The starting design was an 87-residue minibinder that laid two helices against the largely helical surface of FliT, a flagellar protein from Betaproteobacteria. All structures and outcomes described here were computed, and none was measured in an assay.

Target sequence: MSIQEHILDIYASISDKTGEMLEAAKSRDWDRLVALEQDCRVLIDCLKDTDAGPVPGVKFVQRKVALIRKALADDAEIRKFTEPWMNQLEAYLGSARREGRLQRAYETDHGG

Starting binder: MDEEDKEIIIKLIIIFVLRARPSRLEELIQDLIDEIRRNPDGNGEIPEELIEKLKRIGKWWDRVERLLEIARDVGIDPDDIEEEEEE

A model of the two together, with the target as the first chain:
């Protein structure tokens, strides 16, 4: 296996992990999703440490582009499944913070 | 809120931080752009969709940072998220 084939295998592994993350998001498997996100970070760190050797040709670069596009498409799909959760969390936490600020303002205006 | 609700909220915050962290995908995209510039055999053009995706990741990260500020104001501490970066 050449070094370029090894690098492409790492990118393919990243794309497989993003597919698994999409399935975890659909099933609300939070622990699995966190673990898979960490797995992707490890794979990306492996790429940073790997020397590609000679200047790569156009077909090698095109294969990397295709694999990155797939990973980004999965990421966008995962965001569609998690966006309602972020909206609800933002609304919940924002309401809680606004209530606390209103309580403090009321207490300040309650003069003696 | 009960303890189960707090655990779910913390896990959701961890997920959003991990997903929004620009270094996860941004570095791969930036490295690829640099590689295309270094070896422009074909037309040498950088796909505009990669540039647009980098901009979108940055906007998502801003949203997550604001969420973290609000969480800290209401007493939800995401310190476990920051410790994972070190390890």
């Amino acid at each position: 296996m050449s070094i370029q084939e090894h690098i492409l295998d790492i990118y393919a592994s990243i794309s497989d992990k993003t597919g698994e993350m999409l399935e975890a998001a659909k099933s609300r498997d939070w622990d699995r999703l966190v673990a898979l996100e960490q797995d992707c970070r490890v794979l990306i760190d492996c790429l940073k440490d790997t020397d590609a050797g000679p200047v790569p040709g156009v077909k090698f670069v095109q294969r990397k582009v295709a694999l990155i596009r797939k990973a980004l498409a999965d990421d966008a799909e995962i965001r569609k499944f998690t966006e309602p959760w972020m909206n609800q969390l933002e609304a919940y936490l924002g309401s809680a913070r606004r209530e606390g600020r209103l309580q403090r303002a009321y207490e300040t205006d309650h003069g003696g | 809120m009960d303890e189960e609700d707090k655990e779910i909220i913390i896990k959701l915050i961890i997920i959003f931080v991990l997903r929004a962290r620009p270094s996860r995908l941004e570095e791969l995209i930036q490295d690829l752009i640099d590689e295309i510039r270094r070896n422009p055999d074909g037309n040498g053009e950088i796909p505009e969709e990669l540039i647009e995706k980098l901009k979108r990741i940055g906007k998502w990260w801003d949203r997550v940072e604001r969420l973290l500020e609000i969480a800290r104001d209401v007493g939800i501490d995401p310190d476990d998220i920051e410790e994972e970066e070190e390890e």

The binder's first helix ran past target I44, I68 and L72, while its second covered target M86, L89 and L93. Salt bridges flanked these hydrophobic contacts.

The first candidate combined I15L, E27F and L32A. Binder I15 had no steady partner, E27 paired with target K48, and L32 packed against target K64, V65 and I68. The modelled interaction got much stronger, and this became the working design. L15 reached target T82 and W85, F27 covered I44, L47 and K48, and A32 only grazed V65 and I68. Binder D31 also gained bonds to target Y11 and K64. Added hydrophobic packing plausibly helped, though no mutation could take sole credit.

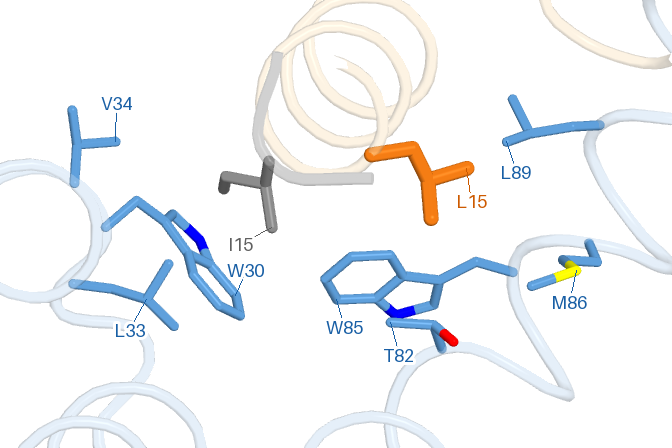
I15L is shown near target T82, W85 and L89, with the old side chain gray, the new one orange and target residues blue. In every panel, a dashed line is a polar contact in that particular model; the text goes by what most predictions agree on, which may be fewer bonds.

Next came R24W, L28Y and I70D. R24 had bridged to target E37 while lying against R41 and I44, L28 had touched target Y11 and I14, and I70 had met target L93 and R97. This set was predicted to impair binding. W24 hydrogen-bonded to E37 and Y28 reached more residues, but D70 lost R97. The missing salt bridge, or a charge placed against L93, may have outweighed the new aromatic contacts.

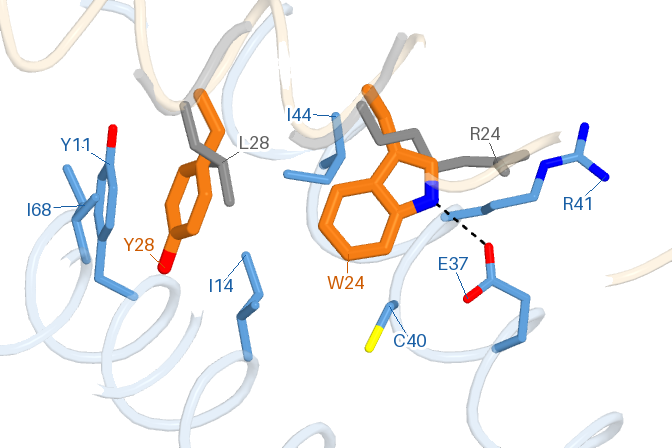
L28Y and R24W are shown with target Y11, I14, E37 and I44.

L15V shortened the leucine resting on target T82 and W85. It underperformed badly in silico. Valine contacted target M86 and L89 instead, and binder W60 lost its hydrogen bond to T82. Leucine's longer reach probably suited this spot better.

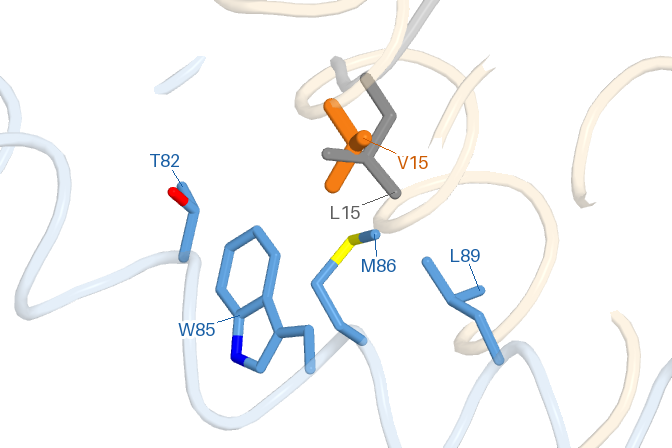
L15V is shown with target T82, W85, M86 and L89.

A71E replaced an alanine lying against target L93, and was computed to be highly unfavorable. The glutamate scarcely met L93, and binder L12 lost that partner too. A larger, charged side chain seemed a poor match for this close hydrophobic contact.

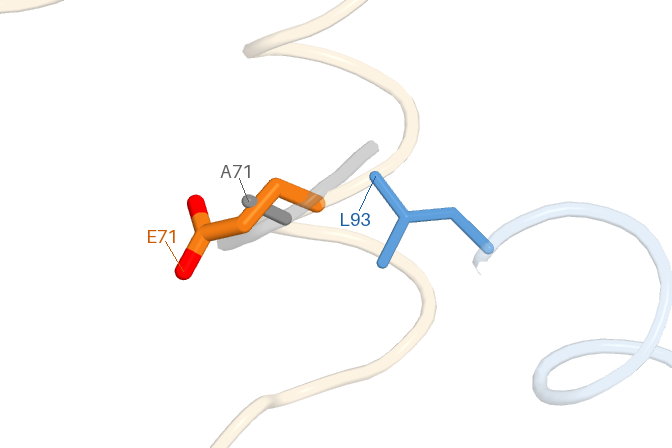
A71E is shown beside target L93.

Another candidate carried R21K, E49D and I70V. R21 had packed on target M21 and E37 and paired with D75, E49 had paired with target R69, and I70 had lain on target L93 and R97. It was predicted to bind more weakly. D49 kept the salt bridge and V70 kept both partners, but K21 held no steady contact, making it the likeliest culprit.

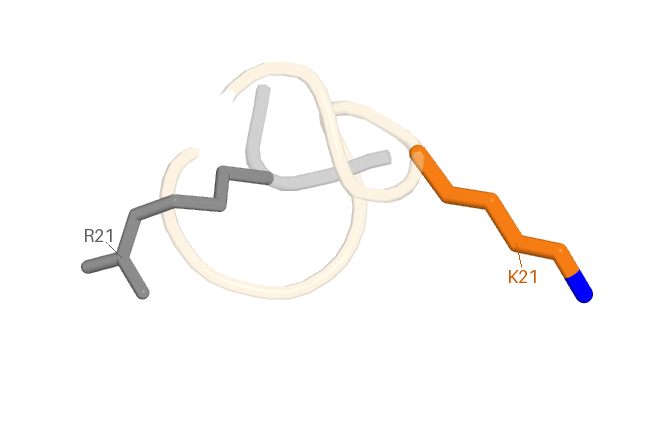
R21K is shown with the old binder laid onto the new pose and no target residue close enough to draw.

K11F, R24Y and L67R were tried together. K11 had rested on target W85 and L89 and hydrogen-bonded to Q88, R24 had paired with target E37, and L67 had sat on target M86, L89 and E90. The modelled interaction got much weaker. No reliable placement emerged, so contacts could not explain it, although arginine in a largely hydrophobic patch was one suspect.

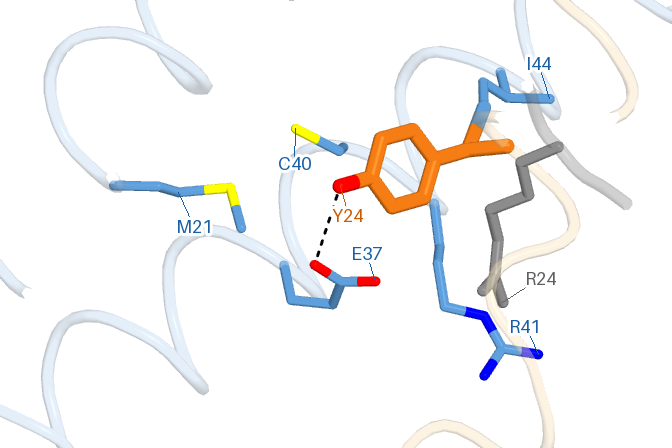
R24Y is shown with target E37, R41 and I44.

V17F, I29R and I70L altered residues that touched, respectively, target V34 and E37, target L72, and target L93 and R97. The combination was predicted to impair binding severely. L70 kept its partners, F17 kept only V34, and R29 found none. Binder R21 also lost target M21, E37 and D75, suggesting a disturbance that spread along the first helix.

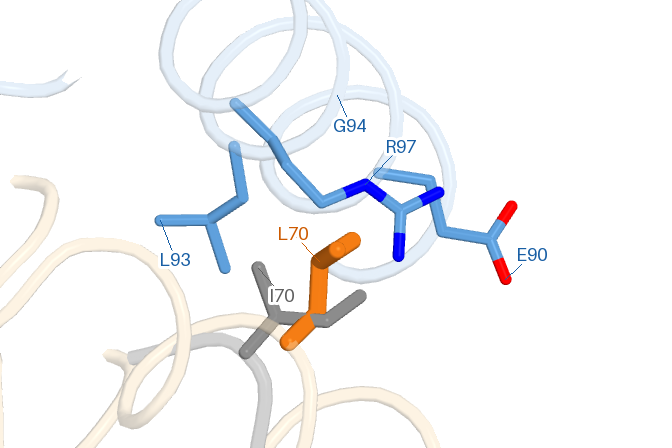
I70L is shown with target L93 and R97.

R21M, on its own, replaced the arginine that contacted target M21, E37 and D75. It underperformed in silico. Methionine touched all three and added target I78, but could not form the D75 salt bridge. Packing alone apparently did not make up for that charge pair.

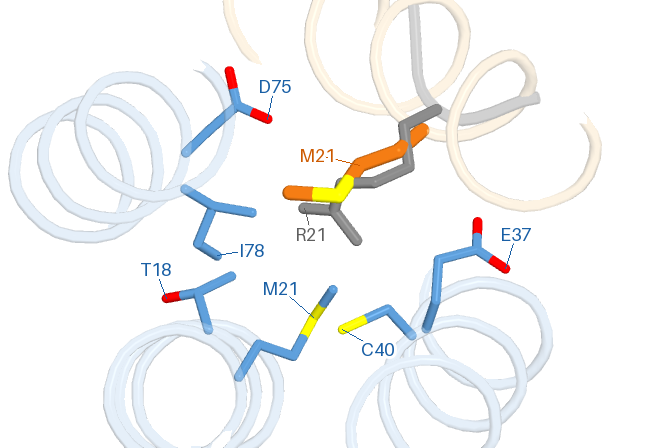
R21M is shown with target M21, E37, D75 and I78.

K11W, R21K and E49Q changed the binder's contacts with target W85, Q88 and L89, with M21, E37 and D75, and with R69, respectively. This candidate was predicted to bind far more weakly. Its position on the target was too uncertain to read, leaving the cause open.

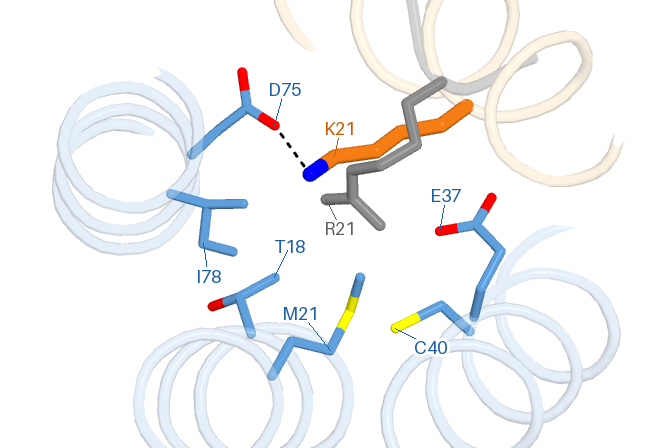
R21K is shown with target M21, E37 and D75.

L18I changed a leucine in light contact with target M21, L33, I78 and T82. The swap was computed to be unfavorable. Isoleucine packed only on T82, while binder L15 lost T82 and W85. Branching close to the backbone may have unsettled the neighboring packing.

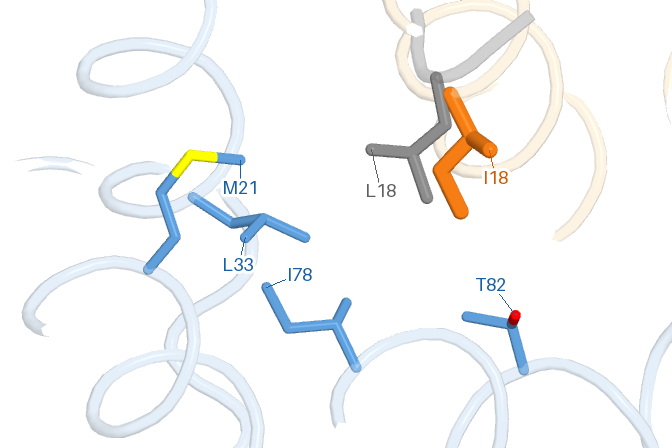
L18I is shown with target M21, L33, I78 and T82.

L15V was then combined with F27M and E49L, at positions that had contacted target T82 and W85, target I44, L47 and K48, and target R69, respectively. The modelled interaction weakened sharply. V15 touched only M86, M27 only K48, and L49 nothing steadily. Since L15V alone had fared very poorly, the cost of the other two remained unclear.

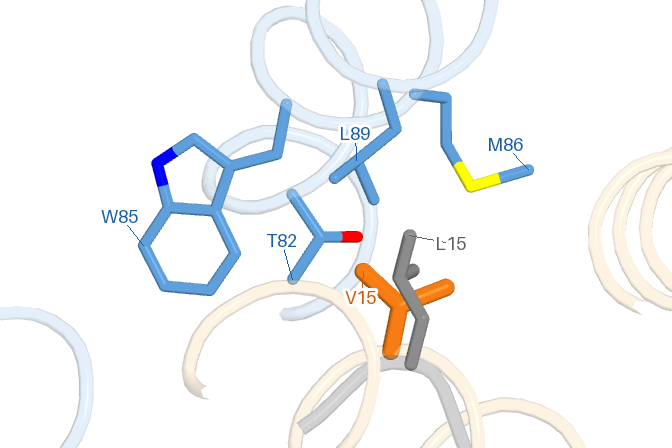
L15V is shown among target T82, W85, M86 and L89.

A20N, L67I and E87Q followed. Neither A20 nor E87 had a steady partner, while L67 lay on target M86, L89 and E90. The candidate outperformed the working design in silico and replaced it. N20 brushed target E37, I67 kept the same partners, and Q87 stayed off the interface. Binder N39 gained a hydrogen bond to the backbone of target P56, but such modest changes offered no clear explanation.

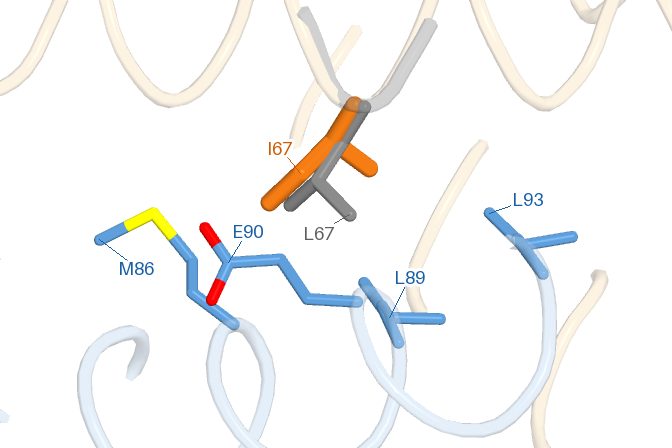
L67I is shown with target M86, L89, E90 and L93.

D73V removed an aspartate that packed and paired with target R97. It was predicted to impair binding. Valine made no lasting contact, and binder N39 lost its bond to target P56. The negative charge was probably what made this position useful.

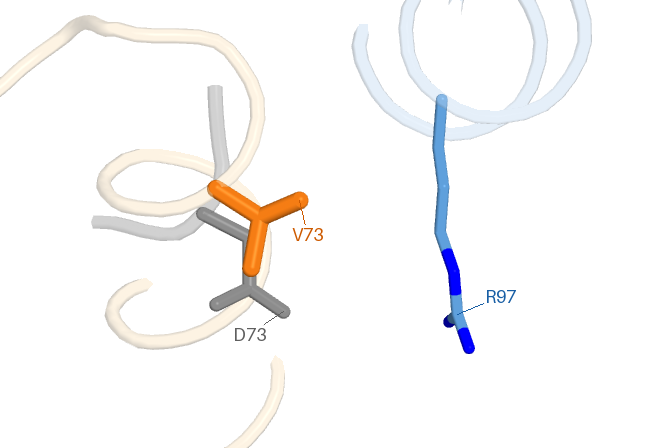
D73V is shown beside target R97.

R21L, E35R and E49M replaced the salt-bridge partners of target D75, K64 and R69, respectively. Together they were computed to be strongly unfavorable. L21 kept only target M21, R35 put a positive charge beside K64, and M49 hardly reached R69. Lost charge complementarity was the likely cause, though it could not be assigned to one position.

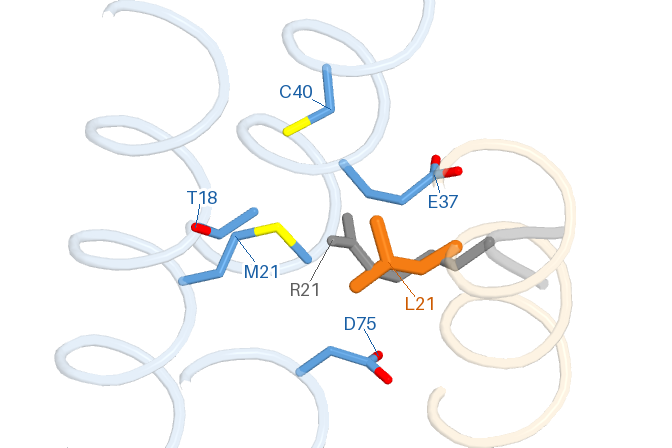
R21L is shown with target M21, E37 and D75.

I29V trimmed an isoleucine that packed against target L72. It was predicted to improve binding and was carried forward. Valine only skimmed target I68 and L72, but binder L15 gained target L89, P47 gained V65, and I36 moved from V65 to V61. The smaller side chain may have let the helices settle more comfortably.

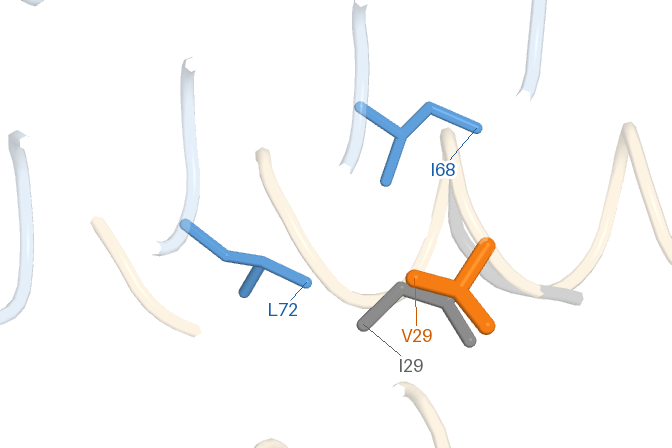
I29V is shown with target I68 and L72.

R21Y, F27L and L28F came next. R21 now contacted target T18, M21 and D75, F27 covered target I44, L47 and K48, and L28 met target Y11, I14, I44 and I68. The candidate was predicted to bind much more weakly. Y21 packed without the salt bridge, L27 merely grazed K48, and F28 traded Y11 for L47. Binder D31 lost its bonds to target Y11 and K64, so polar and hydrophobic losses probably added up.

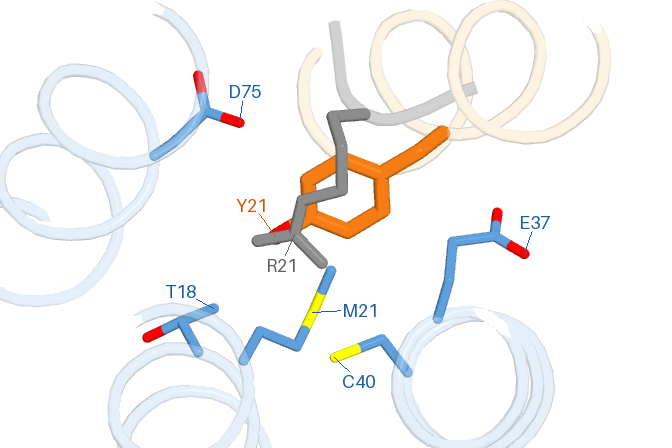
R21Y is shown with target T18, M21, E37 and D75.

L15Y, R21S and R24N replaced the leucine on target T82 and L89 and the arginines paired with target D75 and E37. This set underperformed by a wide margin in silico. The binder shifted, with Y15 on target L33, E37 and T82, S21 barely reaching R41, and N24 keeping only I44. Losing both salt bridges while adding bulk at position 15 could have displaced it.

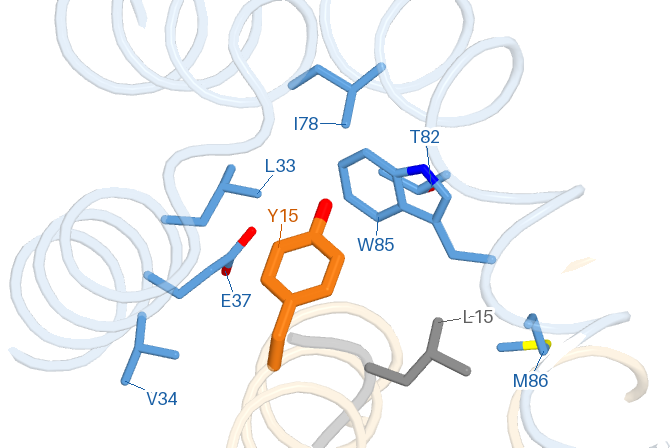
L15Y is shown with target L33, E37 and T82.

The best design overall carried I15L, A20N, E27F, I29V, L32A, L67I and E87Q. It was predicted to bind far more tightly than the start, with a confidently modelled interface.

Final binder: MDEEDKEIIIKLIILFVLRNRPSRLEFLVQDAIDEIRRNPDGNGEIPEELIEKLKRIGKWWDRVERILEIARDVGIDPDDIEEEEEQ

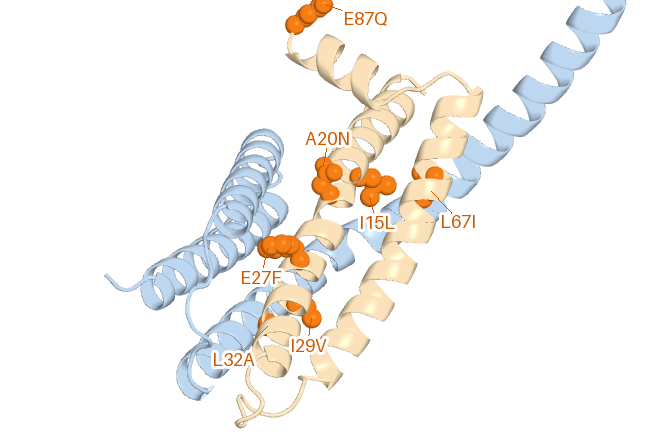
The whole final complex is shown with the target pale blue, the binder pale orange and the side chains that differ from the start as orange spheres.

Overall, the predictions favored well-fitted hydrophobic side chains flanked by matched charges. Single mutations gave the clearest guidance: leucine at binder 15 against target T82 and L89, leucine at 18 against L33 and I78, valine at 29 near L72, and alanine at 71 against L93. They also favored arginine at 21 for target D75 and aspartate at 73 for target R97.

Combined mutations gave more tentative support to binder F27 and L28 around target I44, a small residue at 32, and aliphatic side chains at 67 and 70 over target M86 to L93. The same held for binder K11 beside target W85 and Q88, and for the salt bridges from binder R24, E35 and E49 to target E37, K64 and R69. The predictions argued against trading charge pairs for packing, using beta-branched replacements at 15 or 18, and placing new charges against the target's hydrophobic patches.